A phenylalanine sits in the C-terminal loop of ribosomal RNA large subunit methyltransferase E from Lawsonia intracellularis, offering an aromatic surface beside helices studded with glutamates. This is the target site for a nanobody. All structures and binding effects described here are model predictions, so experiments might show something different.

Target sequence: MKPYRDYYFLKAKHEKYPARSIYKLKEIDNRFCLFQKGMSVLDLGASPGSWSLGAAEKVGKTGRVVSCDIQTITIPLPSNVSFFQEDIFHRSDSFNNILIKEGPFHVIMSDMAPQTTGVKITDHSRSLELCLEALAIAKCYLLQQGSFIVKIFMGADTIELVKEMRQHFERVTSFKPCSSRTKSKEIFYVGLGFKRFTTS

Starting nanobody: QVQLVESGGGLVQAGGSLRLSCAASGSILRYYPVGWYRQAPGKQRELVAAIIPGIEIKYADSVKGRFTLSRDNAKNTVYLQMNSLKPEDTAVYYCNVEYRTSYWGQGTQVTVSS

Computed backbone of the complex, before any changes:
């Protein structure tokens, strides 16, 4: 079968984005109004860079995007995007200092997914671990009233993720973008109105 | 799994001092928000003091100037020095770490007699 090429893949190529995932972010932003001019954004799992580019356009030159991924970004990035090749589970001291210096952030977003598919139980556990590690970063570096977006695969322990998010956000909701492939197992959870301190 | 162990509670007369300790396994207290909460009978649990590493130390208004939060990274321990204690400080004090989930100790009783 010839490799599938869809409308969003072709649109991304025409509009000079490295991946179609940008349209997922555009849908989320349209629904929840995440980005405003001047905001600071943290992009976890940023490679190949579409979400960082999209956020950078929205926050403008008075805003800033800090991006990280274990894989590098090969495209040119705007001056308001700073990329760091980092593992969020084992961050360098220099990257932690960047998070302190550039934070707190108005939006923390993660489009991370496990790359390993050899062991199904391991892949599900890794999907949840990525989300919970991103949330731990948000608990430290997200601005009060800030927004958090995380991708998780349906069938992972989404109940645990949602339970933890509800302790720290005024509103937690799921969102499935129209630009996601119909058979995709991905879903996004959006936390709005961050509360750094909780009672439980 | 993170386990938190509080110690240092007890009975003290008004005006006295106590030092609470919270020890954790590993180095989690170095990198993630750590705090002390308290719960008096019939009241909701409230924040007393918290440290967000590299960003800020926050105190509840009712304890500012009397309580000091500090940490010893070598011992993986956070301390709450409580001075000039008042009867209204009587509560169970809980250590909290905000990592992947919210981790709580079992609590240590502080009783301040008039």
């Amino acid at each position: 079968m010839k490799p599938y090429r869809d409308y969003y893949f072709l649109k991304a190529k025409h509009e000079k984005y490295p991946a179609r995932s940008i349209y997922k972010l555009k849908e989320i932003d349209n629904r929840f109004c995440l980005f405003q001019k001047g905001m600071s954004v943290l992009d976890l799992g940023a490679s190949p860079g579409s979400w960082s580019l999209g956020a950078a356009e929205k926050v403008g030159k008075t805003g800033r995007v800090v991006s990280c991924d274990i894989q590098t970004i090969t495209i040119p990035l705007p001056s308001n995007v700073s990329f760091f090749q980092e593992d969020i589970f084992h961050r360098s001291d220099s990257f932690n200092n960047i998070l302190i210096k550039e934070g707190p952030f108005h939006v923390i977003m993660s489009d991370m997914a496990p790359q390993t598919t050899g062991v199904k139980i391991t892949d599900h556990s890794r999907s949840l671990e990525l989300c919970l590690e991103a949330l731990a970063i948000a608990k430290c570096y997200l601005l009060q009233q800030g927004s958090f977006i995380v991708k998780i695969f349906m069938g992972a322990d989404t109940i645990e993720l949602v339970k933890e998010m509800r302790q720290h956000f005024e509103r937690v909701t799921s969102f499935k973008p129209c630009s996601s492939r119909t058979k995709s197992k991905e879903i996004f959870y959006v936390g709005l109105g961050f509360k750094r301190f909780t009672t439980s | 799994q993170v386990q938190l162990v509080e110690s240092g509670g007890g009975l003290v007369q008004a005006g006295g001092s106590l030092r609470l300790s919270c020890a954790a396994s590993g180095s989690i207290l170095r990198y993630y928000p750590v705090g002390w909460y308290r719960q008096a009978p019939g009241k909701q649990r409230e924040l007393v003091a918290a440290i967000i590493p590299g960003i800020e130390i926050k105190y509840a208004d009712s304890v500012k100037g009397r309580f000091t939060l500090s940490r010893d990274n070598a011992k993986n321990t956070v301390y709450l020095q409580m001075n000039s204690l008042k009867p209204e400080d009587t509560a169970v004090y809980y250590c909290n770490v905000e990592y992947r989930t919210s981790y709580w100790g079992q609590g240590t009783q502080v009783t301040v007699s008039s």

At the outset, the binder's L47, A50, I52 and K58 gather around that phenylalanine, F197, while CDR3 residues 98 to 102 lie against the target's helices. Each mutant is made from the best design so far, called the reference, and compared with it.

The first mutant pairs Y99F with S102D in CDR3 and is predicted to bind far more weakly. In the reference, binder Y99 hydrogen-bonds to target E133, and binder S102 to target E164 and Q167. The mutant cannot be placed reliably. Losing the tyrosine hydroxyl or bringing an acid near E164 could each be responsible.

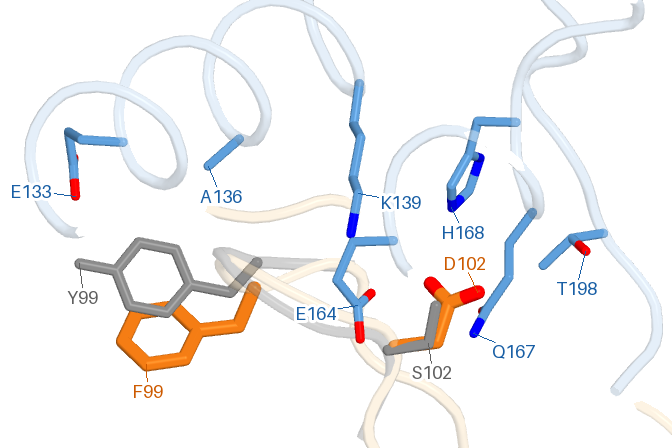
Y99F and S102D are laid onto the earlier design's pose near target E133 and E164, with old side chains gray, new ones orange and target residues blue. Here and below, any dashes link polar atoms that lie close in one sampled model; the text follows the consensus of the predictions, so the two can differ.

With R100L and S102Q, also in CDR3, the modelled interaction gets much weaker. Binder R100 forms a salt bridge with target E133 and rests against target F89 and L132. Leucine cannot supply that charge, but with a second replacement present and no dependable structure, the cause stays uncertain.

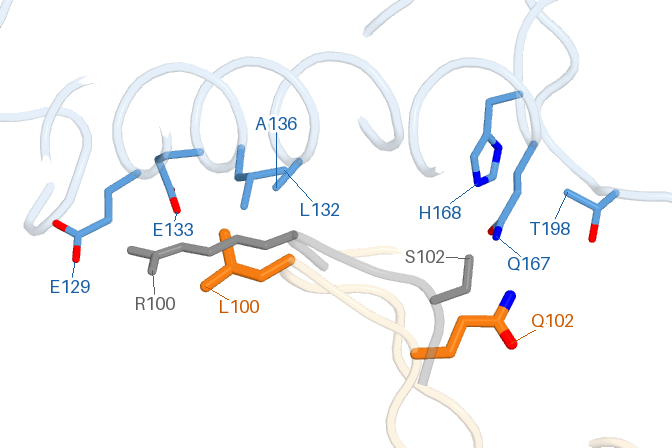
R100L and S102Q are shown with target L132, E133 and Q167.

T101S, alone in CDR3, is expected to enhance affinity. The threonine lies against target E164, whereas the serine hydrogen-bonds to it. Removing the methyl group may free the hydroxyl to turn toward the glutamate. This mutant becomes the reference.

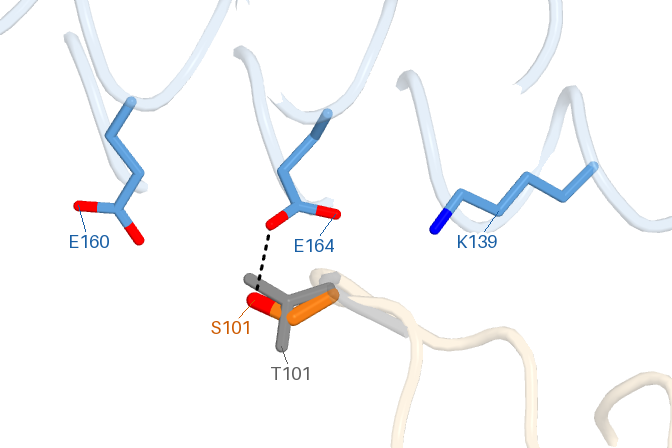
T101S appears beside target K139, E160 and E164.

The CDR2 mutant K58E is predicted to bind worse. Lysine lies against target F197, while the shorter glutamate hardly reaches it. New contacts elsewhere, including a hydrogen bond from binder Y37 to the backbone of target T198, apparently do not compensate, and the reference keeps its lysine.

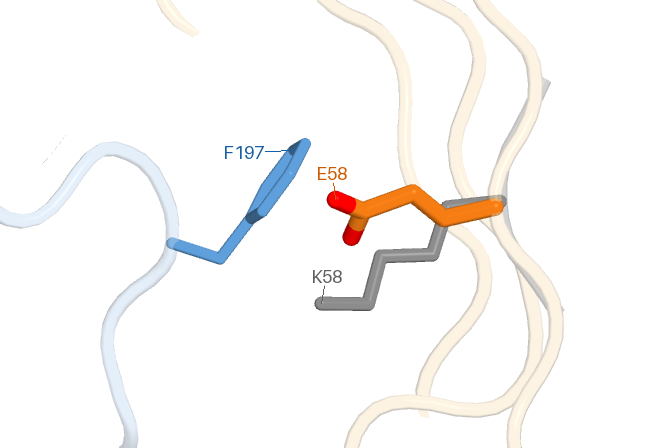
K58E is drawn next to target F197.

Combining P53N in CDR2 with S101Y in CDR3 gives a mutant predicted to bind more tightly. Binder position 53 only grazes the target before and after. At binder position 101, tyrosine trades serine's hydrogen bond to target E164 for one to E160 and spreads against target L132, E160 and E164. That broader contact is a plausible source of the gain, though this pair cannot establish it. Both replacements enter the reference.

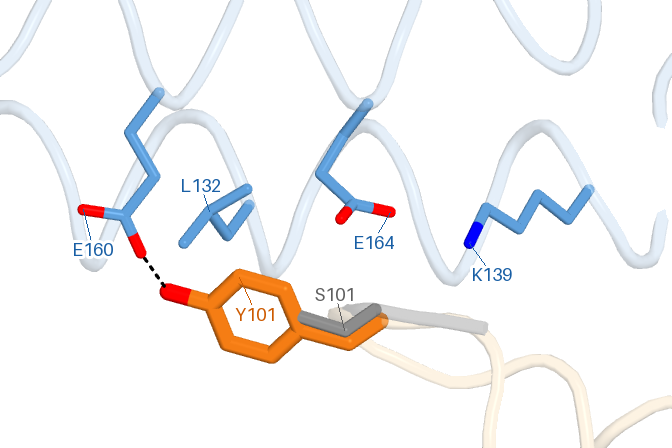
S101Y is shown among target L132, E160 and E164.

K58N in CDR2 and Y101T in CDR3 are together expected to reduce affinity sharply. The asparagine still contacts target F197, but the threonine keeps only target E164, giving up L132 and E160. The contacts therefore point toward the missing tyrosine, without clearing K58N.

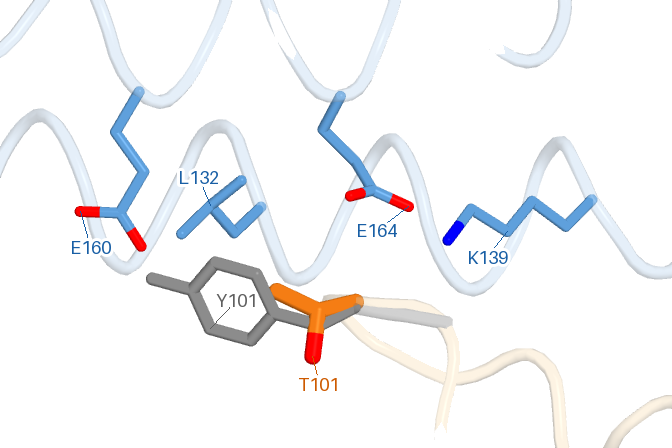
Y101T is shown with target L132, E160 and E164.

A mutant carrying R30H in CDR1 and E98D in CDR3 is predicted to bind much worse. Binder R30 has a salt bridge to target D93, whereas histidine finds no lasting partner. Binder E98 forms a salt bridge with target K139 and a hydrogen bond with target H168; aspartate still touches K139 but makes neither bond. It has the same charge, yet seems one methylene too short. Either replacement could account for the decline.

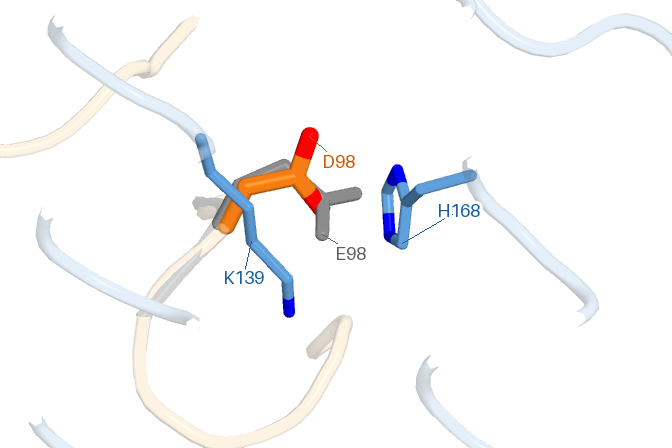
E98D appears with target K139 and H168.

When R30H is paired with Y99S instead, the modelled interaction gets weaker. The bridge to target D93 disappears again. Serine preserves the backbone hydrogen bond to target K139 but loses the tyrosine's contacts with target E133 and A136, and binder Y32 also lets go of target R91. The cost cannot be divided between the two replacements.

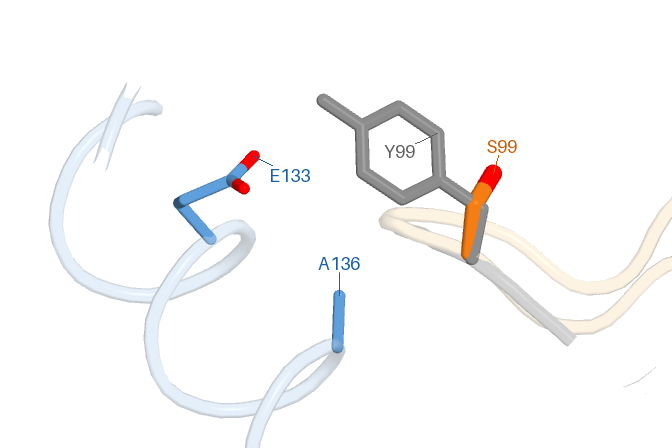
Y99S is drawn beside target E133 and A136.

Y32S in CDR1 with Y99F in CDR3 leaves predicted binding essentially unchanged. Both tyrosines' hydrogen bonds to target E133 vanish, as does the one from binder Y32 to target R91. Binder F99 still covers target A136 and keeps the backbone bond to target K139. The tyrosine hydroxyls thus seem dispensable here, which casts suspicion on S102D in the first mutant, although the background differs. The reference stays as it is.

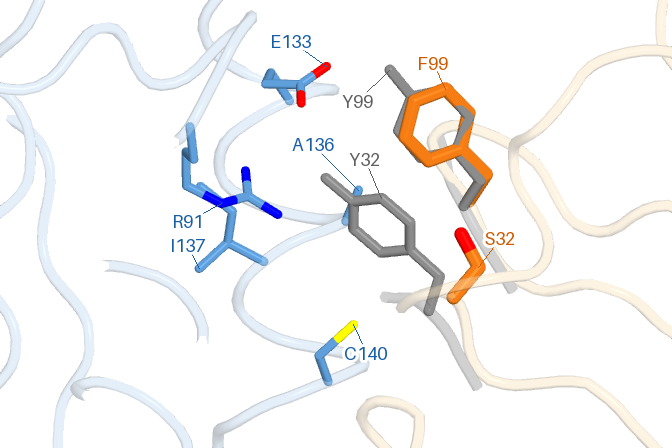
Y99F and Y32S are shown near target R91, E133 and A136.

The neighboring replacements Y101E and S102F yield a mutant predicted to bind far more weakly. No trustworthy complex emerges to explain it. The new glutamate would probably be repelled by target E160 and E164, and phenylalanine may be too bulky where binder S102 only skims the surface.

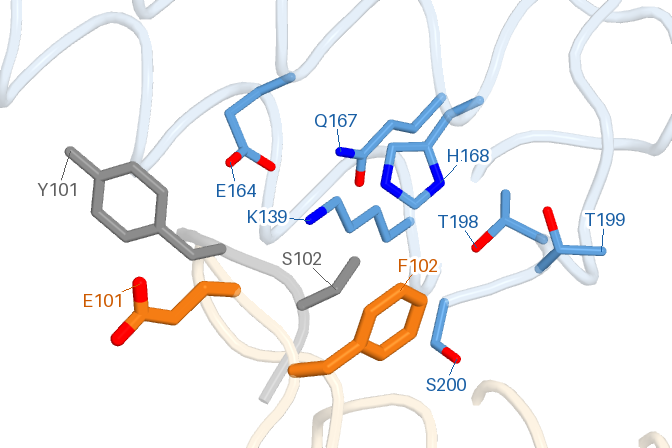
Y101E and S102F appear with target K139, E164, Q167 and H168.

At the same positions, Y101V and S102T are expected to reduce affinity greatly. Valine contacts target E164 but misses L132 and E160. Backbone hydrogen bonds appear from binder T102 to target E164 and from binder R100 to target K139, yet they seem a poor exchange for the tyrosine's reach.

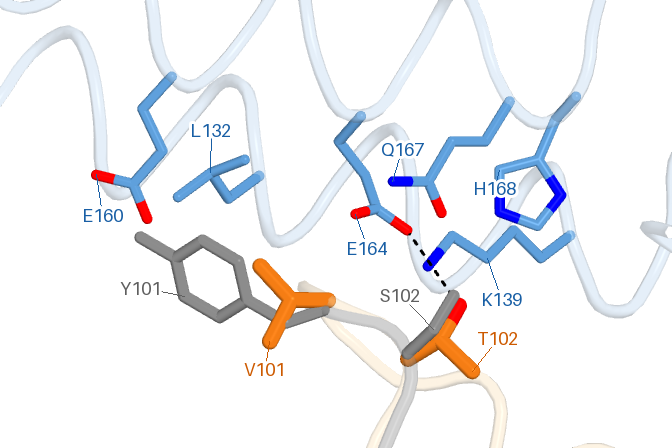
Y101V and S102T are drawn with target L132, E160, E164 and Q167.

With Y101G alone, the modelled interaction gets far weaker. Glycine makes a backbone hydrogen bond to target K139, but the contacts with target L132, E160 and E164 are gone. This single replacement isolates the value of the tyrosine, although glycine may also hurt by making the loop more flexible.

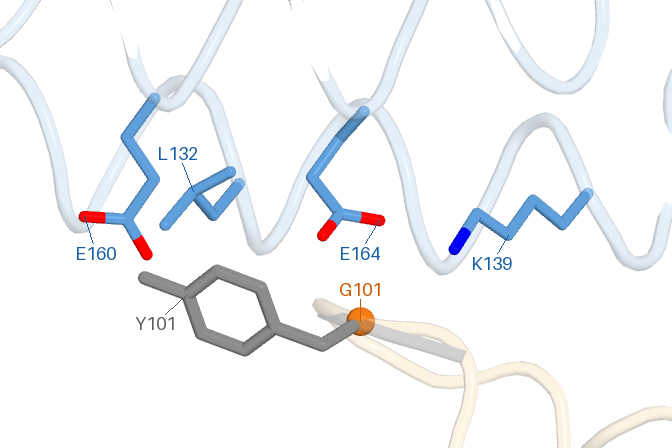
Y101G is shown among target L132, K139, E160 and E164.

I55V in CDR2 is predicted to bind about as well as the reference. The isoleucine leans on the target's I100, which the smaller valine only brushes, and binder P33 slips away from target K139. Neither contact seems to contribute much, and isoleucine is retained.

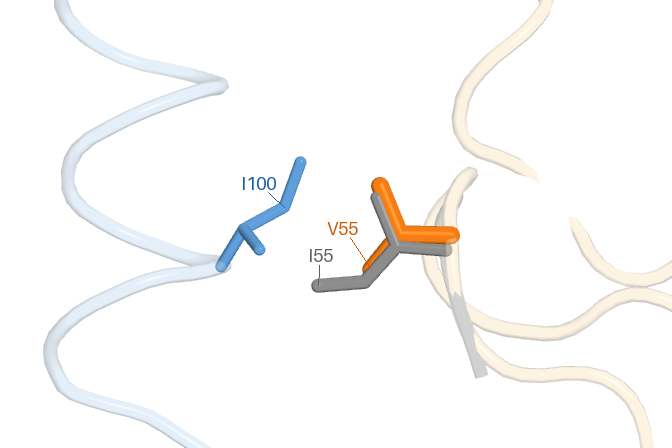
I55V appears next to the target's I100.

The CDR1 replacement P33K is expected to reduce affinity severely. The proline nestles against target K139 and C140, and the mutant has no reliable modelled position. A long, positive side chain may be crowded there or repelled by K139, and the loop also loses proline's rigidity.

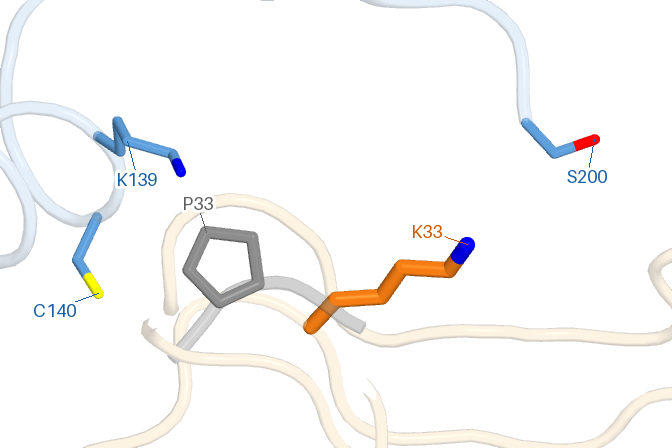
P33K is drawn with target K139, C140 and S200.

Y31L in CDR1 combined with K58E in CDR2 is predicted to bind better. The tyrosine hydrogen-bonds to target D93 and rests on target N96, while leucine makes only glancing contact. The glutamate now stays against target F197, as it did not when tried alone, and binder N53 settles onto the target's I100. These contacts do not clearly explain the gain, and because the reference has changed since K58E was first tried, Y31L cannot take sole credit. Both replacements are carried forward.

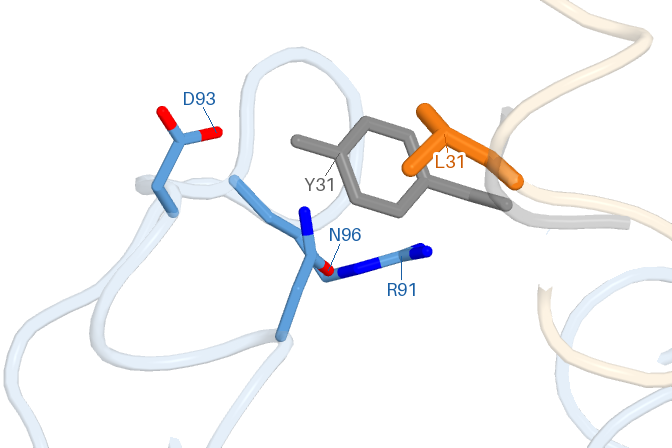
Y31L is shown near target R91, D93 and N96.

With Y99K and S102Y in CDR3, the nanobody is predicted to bind much more weakly. The pair removes the ring that covers target A136 and the serine that hydrogen-bonds to target Q167. Lysine might look a good partner for target E133, but it may suit the nonpolar A136 poorly, and the new tyrosine may not fit. Without a credible structure, both ideas remain conjecture.

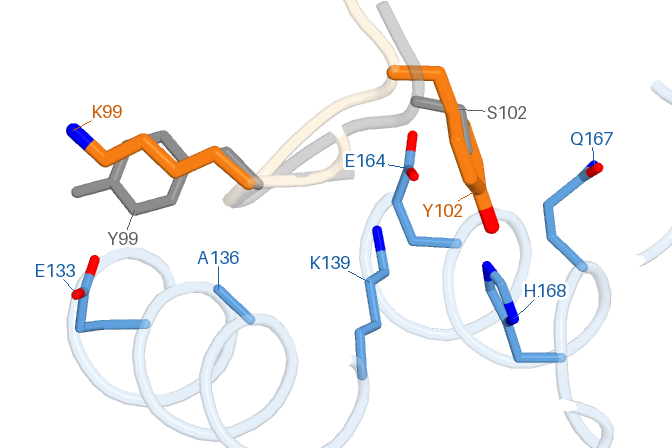
Y99K and S102Y appear with target E133, A136 and Q167.

Introducing Y32W in CDR1 and Y99E in CDR3 makes the modelled interaction far weaker. Tryptophan lies against target A136 and C140 but lacks the hydrogen bond to target R91. Glutamate keeps only the backbone bond to target K139 and puts a negative charge where the tyrosine met target E133. Repulsion and lost ring contact are likely contributors, though the tryptophan may share the blame.

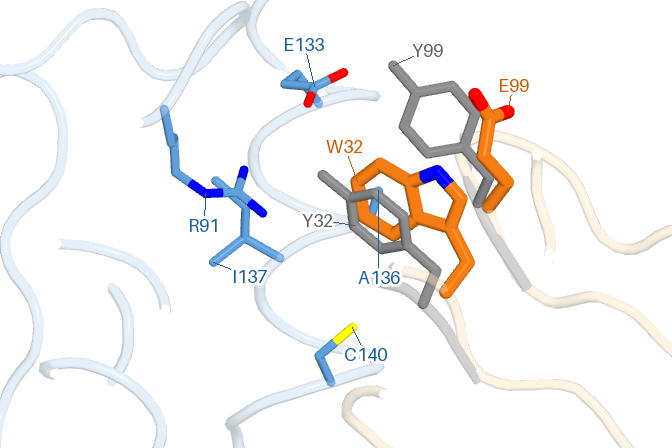
Y32W and Y99E are drawn with target R91, E133, A136 and C140.

The best design overall carries Y31L, P53N, K58E and T101Y, the last reached by way of serine. Its interface is modelled with confidence, and it is predicted to bind far more tightly than the starting nanobody.

Final sequence: QVQLVESGGGLVQAGGSLRLSCAASGSILRLYPVGWYRQAPGKQRELVAAIINGIEIEYADSVKGRFTLSRDNAKNTVYLQMNSLKPEDTAVYYCNVEYRYSYWGQGTQVTVSS

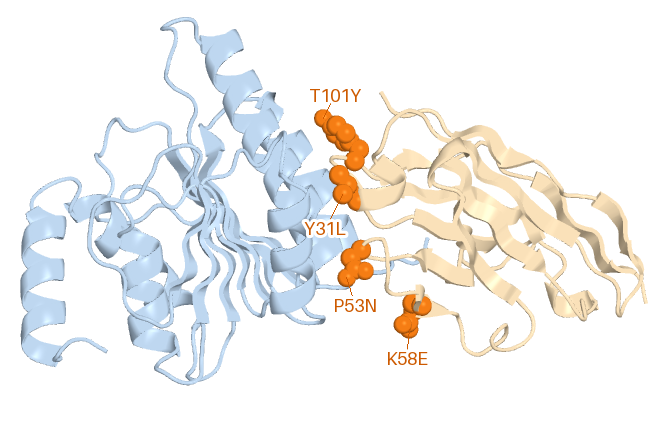
The whole final complex shows the target in pale blue and the binder in pale orange, with side chains that differ from the start as orange spheres.

Against this target, the predictions favor a CDR3 that combines aromatic rings with well-placed charges. The clearest preference is tyrosine at binder position 101, spanning target L132, E160 and E164. Paired replacements also suggest keeping an aromatic ring at binder position 99 over target A136, arginine at 100 for target E129 and E133, and glutamate at 98, long enough to bond with target K139 and H168. Every mutant that changes binder S102 is predicted to bind far worse, though none changes it alone.

Outside CDR3, the predictions favor proline over lysine at binder position 33, against target C140. Binder L47, A50 and I52 provide a nonpolar seat for target F197, although they are never varied. Binder L31, N53 and E58 are supported only in the combinations tried, while positions 32 and 55 tolerate some change. The choices to avoid are short side chains at binder position 101, loss of the ring at 99 and, more tentatively, new acids at 99, 101 or 102, where they would face the target's own glutamates.